The target is the cyanophage baseplate Pam3 plug gp18 domain-containing protein from Commensalibacter.

Target sequence: MQLIQISPIEAQQFILTLEGMDYRFRLLDRGNVGVFLDVYYGAVPLLTGILCLDRVRLIRSAYLEFPGDLMFVDQQGFNHPSYKDFGNRYLLYYLESGIDDGIGI

Starting nanobody, numbered sequentially along its chain: QLQLVESGGGLVQAGGSMRLSCAASGFTSILYMGWHRQAPGKQRELVAKIGTGITLYDDSVKGRFTISRDNTKNTVYLQMNSLKVEDTAVYYCAAERFRGPVLYPYWGQGTQVTVSS

Structure prediction before any mutation:
Amino acid sequence: MQLIQISPIEAQQFILTLEGMDYRFRLLDRGNVGVFLDVYYGAVPLLTGILCLDRVRLIRSAYLEFPGDLMFVDQQGFNHPSYKDFGNRYLLYYLESGIDDGIGI
Amino acid sequence: QLQLVESGGGLVQAGGSMRLSCAASGFTSILYMGWHRQAPGKQRELVAKIGTGITLYDDSVKGRFTISRDNTKNTVYLQMNSLKVEDTAVYYCAAERFRGPVLYPYWGQGTQVTVSS
């Protein structure tokens, strides 16, 4: 997993270059409704309105060509992210392709 | 099946040291292992966690507690030094691995740590 640097602000964008492709992400805290992620390639929206929940993969199978996934992790507990503690308590990770999804045997 | 067994808790005087161990069995993969604690009347809180090249500590234990992991035994340790009365709590081992799209925490039964003055 790799840490994505994000700021403690309500709305922000960032770019990840993955396998030679530039993906743009918009992160928006909508208060009581939650934190949402949008994913773009250039001007093209690939996925929009992804609800960011603690310890839940954000992209999953919604766009199969995306190389890996993203996930928020609360470092102090199991609360869903909010903007005031982005980058300290609520960390955003890039999950490389091939991280084991683990079904208990 | 996944199981976590804590050991090493007990009674210790303030200023003393104690080492907790947690052995994990039935694991196919684990992203994080760690320790949480719950004092009477309080919510369970992170103490320390380790995994994926990251080691994190709660500010209240930095410099006093050290977490380490032996991947060959699937065991995590918490070395607690300079113990204070406020460290008194039930300490729970946690292991986090994916269960479908969710990084799911599995818990041990907990071990009591009591620090007397």

All structures and outcomes here are computed predictions, not measurements of binding.

## Mutant 1

Would L103G in the binder's CDR3 help or hurt the interaction with the target?

It is predicted to help, and becomes the running best. L103 lies against target R55 and M71 and forms a backbone hydrogen bond with R55, whereas glycine makes no lasting contact. The binder shifts: its T28 and S29 engage target D100, its L31 moves from target I99 to V73, and its K49 no longer sits near the like-charged target R55. The gain probably comes from this repositioning.

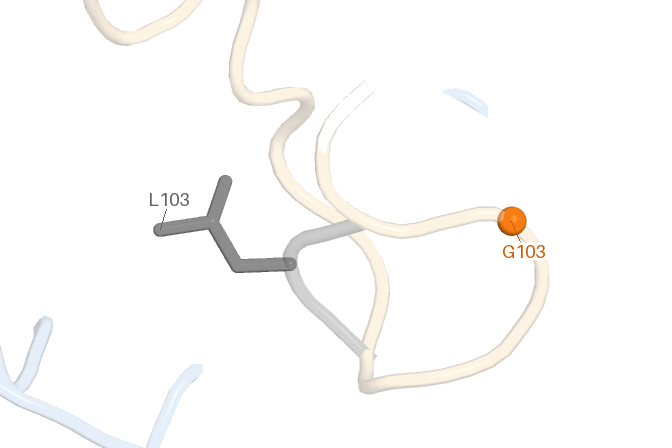
L103G, with the old binder overlaid on the new pose; close-ups show old side chains in gray, new ones in orange and target residues, none near enough here, in blue. The close-ups each come from a single predicted structure, whose polar contacts are dashed; the description keeps to bonds found in a majority of the models.

## Mutant 2

Could Y32F in CDR1 weaken the interaction?

That is unlikely; predicted binding stays similar, and the substitution is not kept. Both rings rest against target V73 and Q75. Removing the hydroxyl costs a hydrogen bond to target Y93, but a new contact with target L91 may compensate.

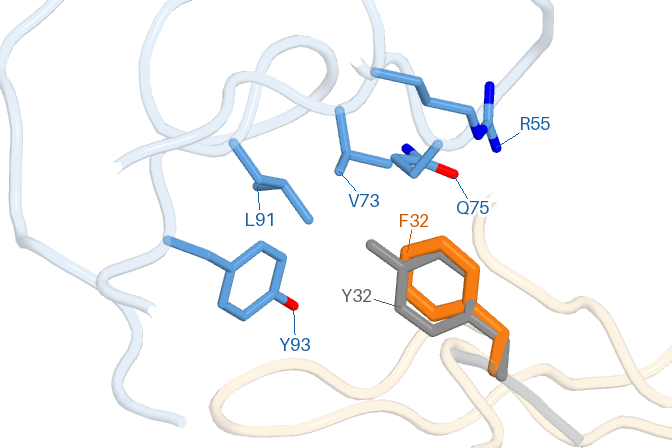
Y32F beside target V73, Q75, L91 and Y93.

## Mutant 3

Does T28D in CDR1 strengthen or weaken the complex?

It weakens the predicted complex greatly. T28 touches and hydrogen-bonds to target D100, while the mutant cannot be placed reliably. Repulsion between two neighboring carboxylates is a plausible cause.

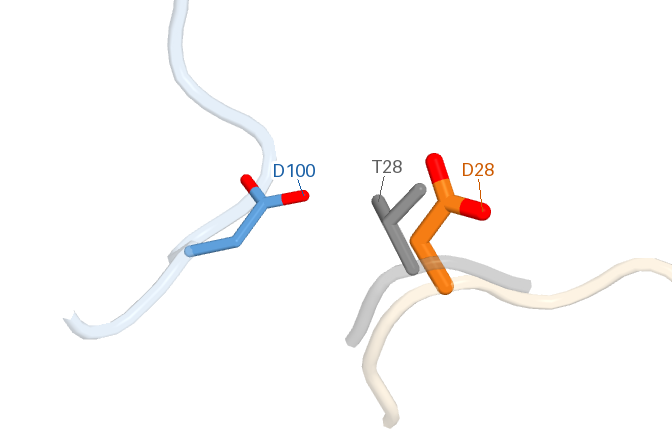
T28D beside target D100.

## Mutant 4

Is the R99Y mutant predicted to bind more strongly?

No, it is predicted to bind more weakly. In CDR3, R99 hydrogen-bonds to the backbone of target R55 and touches target I103. Tyrosine lies against target D101 and I103, but this packing apparently does not repay the lost bond and positive charge.

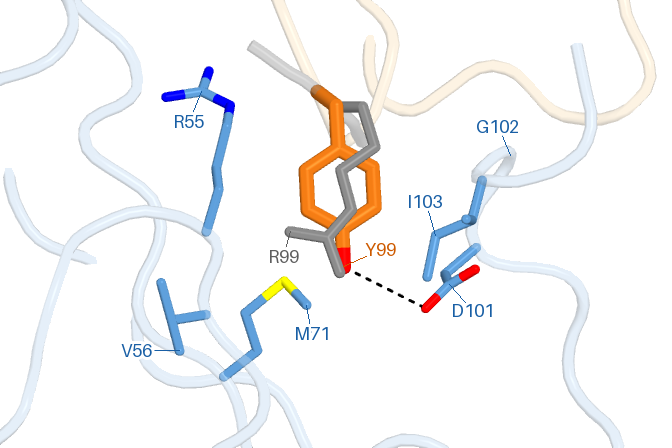
R99Y near target R55, D101 and I103.

## Mutant 5

Would L56Y in CDR2 help or hurt the interaction?

Neither, really, according to the prediction, so the running best stands. L56 only grazes target Q75, and tyrosine finds no stable partner. There seems to be little contact to lose here.

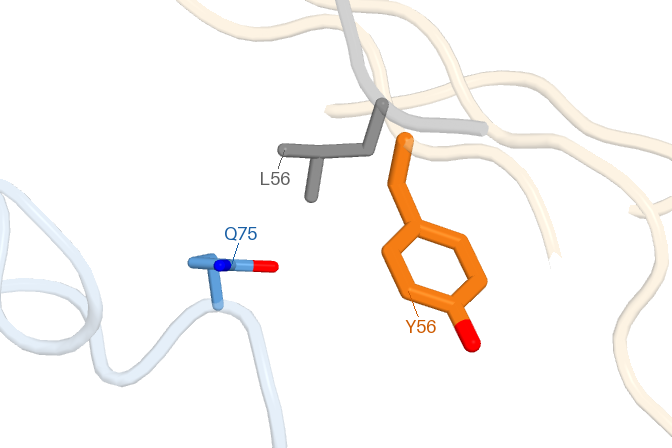
L56Y beside target Q75.

## Mutant 6

Could Y32F together with L56I weaken the interaction?

That is unlikely; the pair is expected to strengthen it, and both join the running best. F32 sits against target Q75 and L91, giving up the tyrosine's contacts with target V73 and Y93. I56 settles against target Q75, which leucine only brushes. Since Y32F alone is neutral, the gain may come from isoleucine's different branching or from the two substitutions acting together.

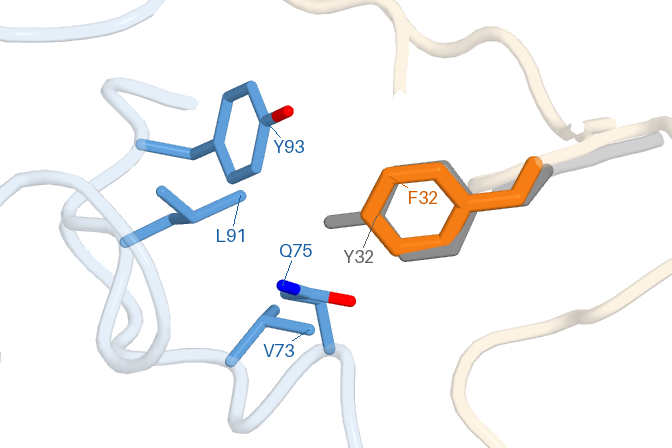
Y32F among target V73, Q75, L91 and Y93.

## Mutant 7

Does F98A with P101Y, both in CDR3, strengthen or weaken the complex?

The pair severely weakens the modelled complex. In the running best, F98 nestles among target M1, M71, L95, I99 and D101, and binder P101 rests on target F78. The mutant has no dependable binding geometry. Alanine may leave a largely hydrophobic patch uncovered, and tyrosine may reshape the loop, but their effects cannot be separated.

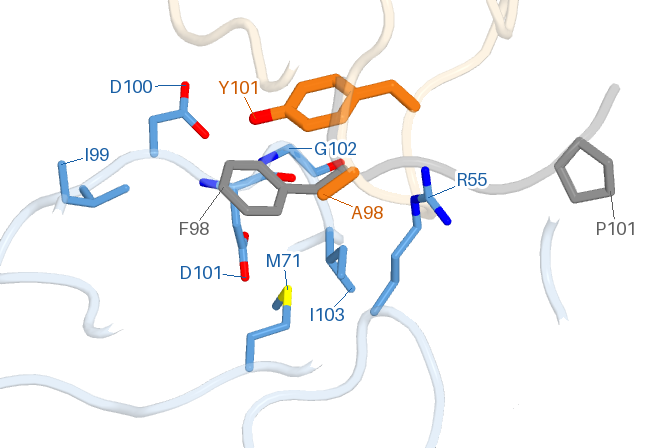
F98A and P101Y overlaid on the earlier pose, with target residues including M71, I99 and D101.

## Mutant 8

Is the mutant carrying T28Y and G100I predicted to bind more strongly?

No, its computed binding is weaker. Y28 loses threonine's hydrogen bond to target D100 and only skims that residue and target G102. In CDR3, I100 meets target R55 and F78, where glycine hardly reaches F78. The lost bond or reduced loop flexibility could outweigh the added packing.

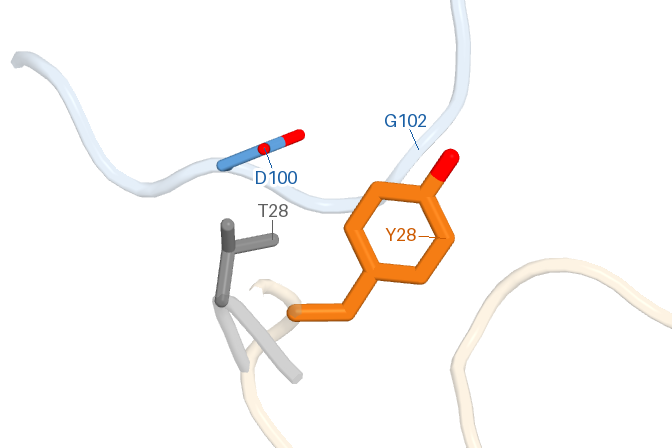
T28Y near target D100 and G102.

## Mutant 9

Would G53V in CDR2 help or hurt the interaction?

It is predicted to hurt badly. G53 makes only glancing contact with target L3, yet with valine no convincing complex emerges. The site may lack room for a side chain, or the loop may need backbone angles that suit glycine.

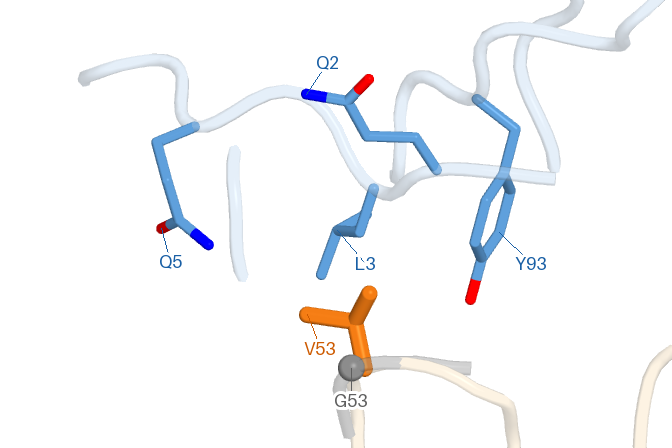
G53V overlaid on the earlier pose, near target Q2, L3, Q5 and Y93.

## Mutant 10

Could R99L with Y104L, both in CDR3, weaken the interaction?

Yes, predicted binding falls sharply. Y104 hydrogen-bonds to target R55 and leans on target F78, and leucine keeps neither contact. Position 99 trades target G102 for I103, while binder F32 loses target L91. Removing the tyrosine looks costly, though either substitution could contribute.

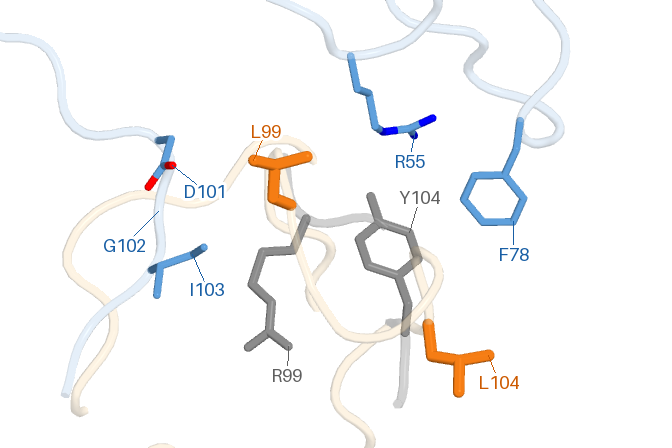
R99L and Y104L with target R55, F78, G102 and I103.

## Mutant 11

Does Y104K strengthen or weaken the complex?

It weakens it in the prediction. Lysine loses the hydrogen bond to target R55 and scarcely reaches target F78. A flexible, positive side chain seems a poor replacement for a hydroxyl-bearing ring beside an arginine and a phenylalanine.

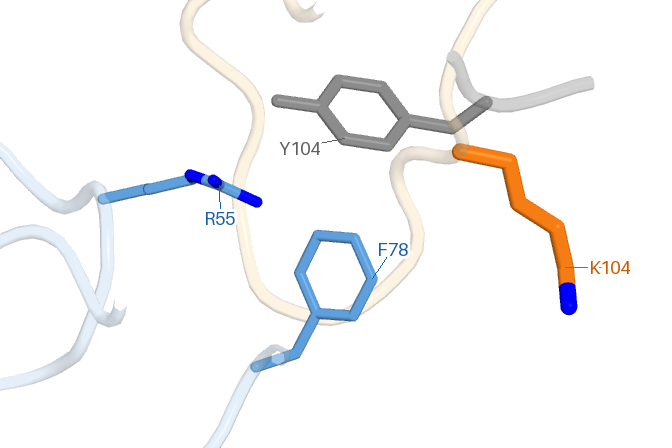
Y104K beside target R55 and F78.

## Mutant 12

Is the F32L mutant predicted to bind more strongly?

No, it is predicted to bind far more weakly. Leucine still touches target Q75 but loses L91, and binder Y104 parts from target R55 and F78. The larger, flat ring may help seat the binder so that CDR3 also engages.

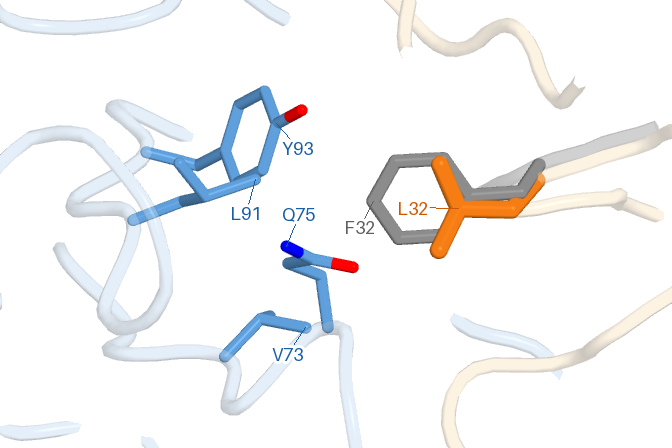
F32L among target V73, Q75, L91 and Y93.

## Mutant 13

Would T52F in CDR2 help or hurt the interaction?

It is expected to hurt a great deal. T52 fits against target M1 and Y93, and its backbone hydrogen-bonds to Y93. The mutant has no trustworthy placement, perhaps because the ring is too bulky for that close approach.

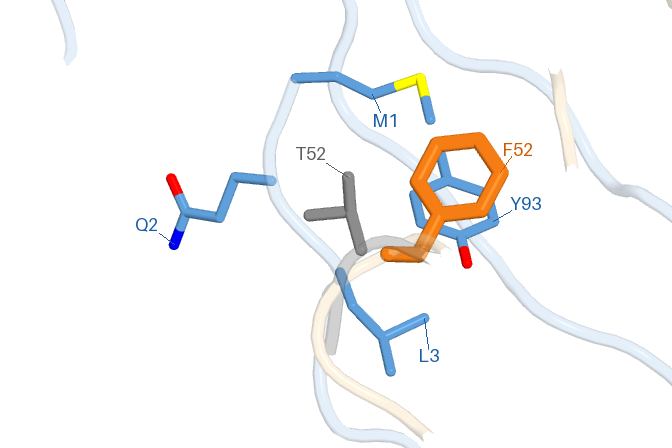
T52F overlaid on the earlier pose, near target M1, Q2, L3 and Y93.

## Mutant 14

Could S29H in CDR1 weaken the interaction?

That is unlikely; modelled binding stays similar, and serine is retained. S29 hydrogen-bonds to the backbone of target D100, while histidine lies against the same residue, apparently an even trade.

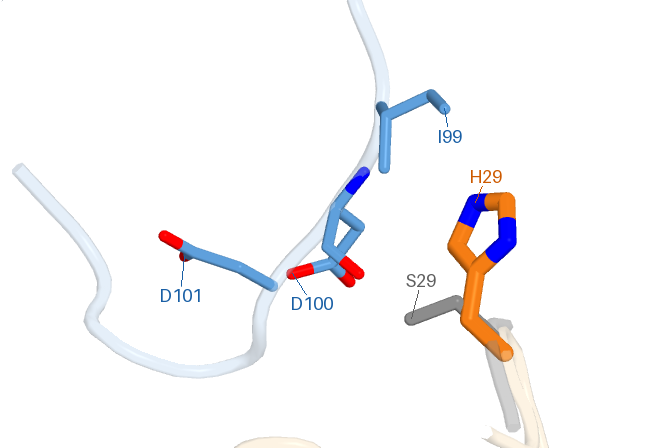
S29H beside target I99, D100 and D101.

## Mutant 15

Does F32I strengthen or weaken the complex?

It greatly weakens the computed complex. F32 spans target Q75 and L91, but the isoleucine mutant cannot be positioned with confidence. Together with F32L, this suggests that hydrophobicity is not enough and that the site prefers an aromatic ring.

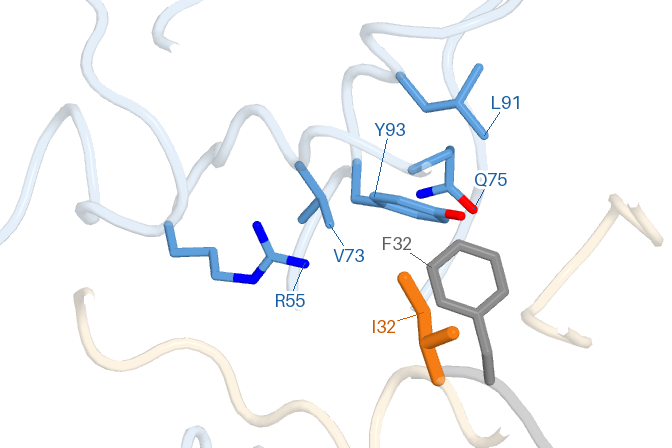
F32I among target V73, Q75, L91 and Y93.

## Mutant 16

Is the P101D mutant predicted to bind more strongly?

Yes, its predicted binding is stronger, and it becomes the running best. Binder P101 rests on target F78, whereas the aspartate has no persistent target contact. The contacts do not explain the gain; releasing proline's constraint on CDR3 is one possibility.

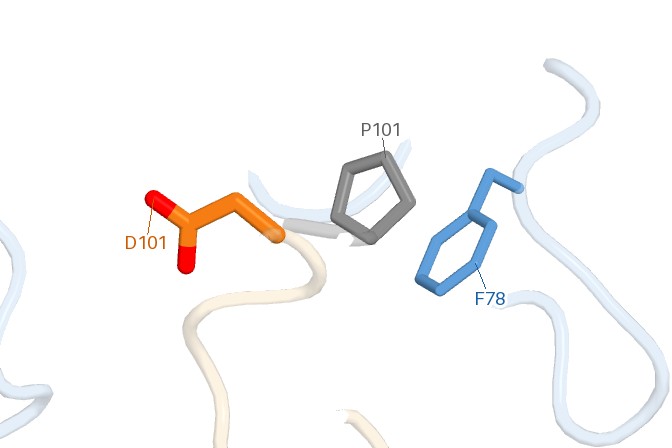
Binder P101D near target F78.

## Mutant 17

Would T52D help or hurt the interaction?

It hurts severely in the prediction. Threonine's fit against target M1 and Y93 gives way to an uncertain binding arrangement. Aspartate is small, so the likely cost is burying a charge against largely nonpolar side chains. With T52F, this suggests that both size and chemistry matter here.

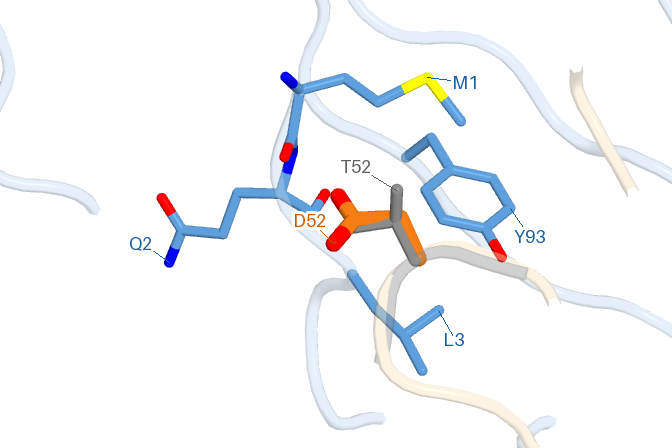
T52D overlaid on the earlier pose, near target M1, Q2, L3 and Y93.

## Mutant 18

Could F98H weaken the interaction?

Yes, it is predicted to weaken it greatly. F98 contacts target M1, M71, L95 and D101, with a backbone hydrogen bond to target R55. Histidine yields no reliable complex, probably because its smaller, polar ring suits the methionines and leucine poorly.

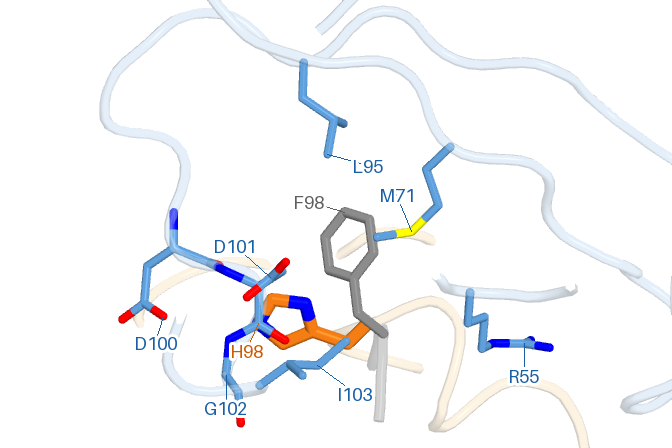
F98H overlaid on the earlier pose, near target R55, M71, L95 and D101.

## What the target wants

The best design overall carries Y32F, L56I, P101D and L103G. It ranks far above the start, and its interface is predicted with moderate confidence.

Final sequence: QLQLVESGGGLVQAGGSMRLSCAASGFTSILFMGWHRQAPGKQRELVAKIGTGITIYDDSVKGRFTISRDNTKNTVYLQMNSLKVEDTAVYYCAAERFRGDVGYPYWGQGTQVTVSS

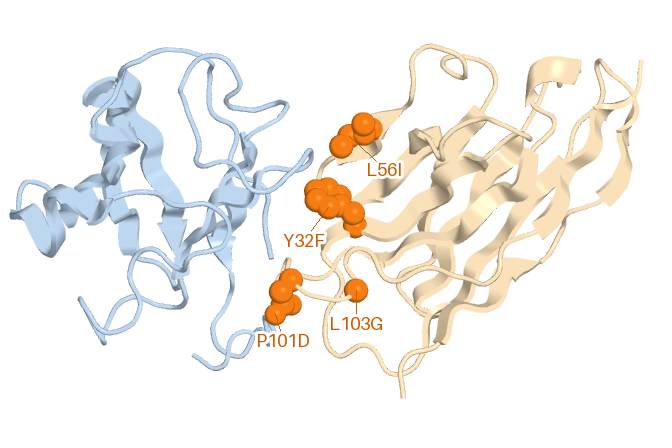
The final complex, with the target in pale blue, the binder in pale orange and side chains that differ from the start as orange spheres.

The predictions favor three aromatic anchors on the binder: F98 against target M1, M71 and L95; F32 against target Q75 and L91, with tyrosine comparable in an earlier design; and Y104 against target R55 and F78.

In CDR2 they favor a small, uncharged T52 at target M1 and Y93, glycine at 53, and, alongside F32, isoleucine at 56 against target Q75. Near target D100, they favor a neutral hydroxyl-bearing threonine at binder position 28, while 29 accepts serine or histidine. Binder D101 and G103 are favored without lasting contacts of their own, perhaps through the shape of CDR3.

The predictions argue against aliphatic residues at binder position 32, histidine at 98, tyrosine at 99, loss of the tyrosine at 104, added bulk at 52 or 53, and negative charge at 28 or 52.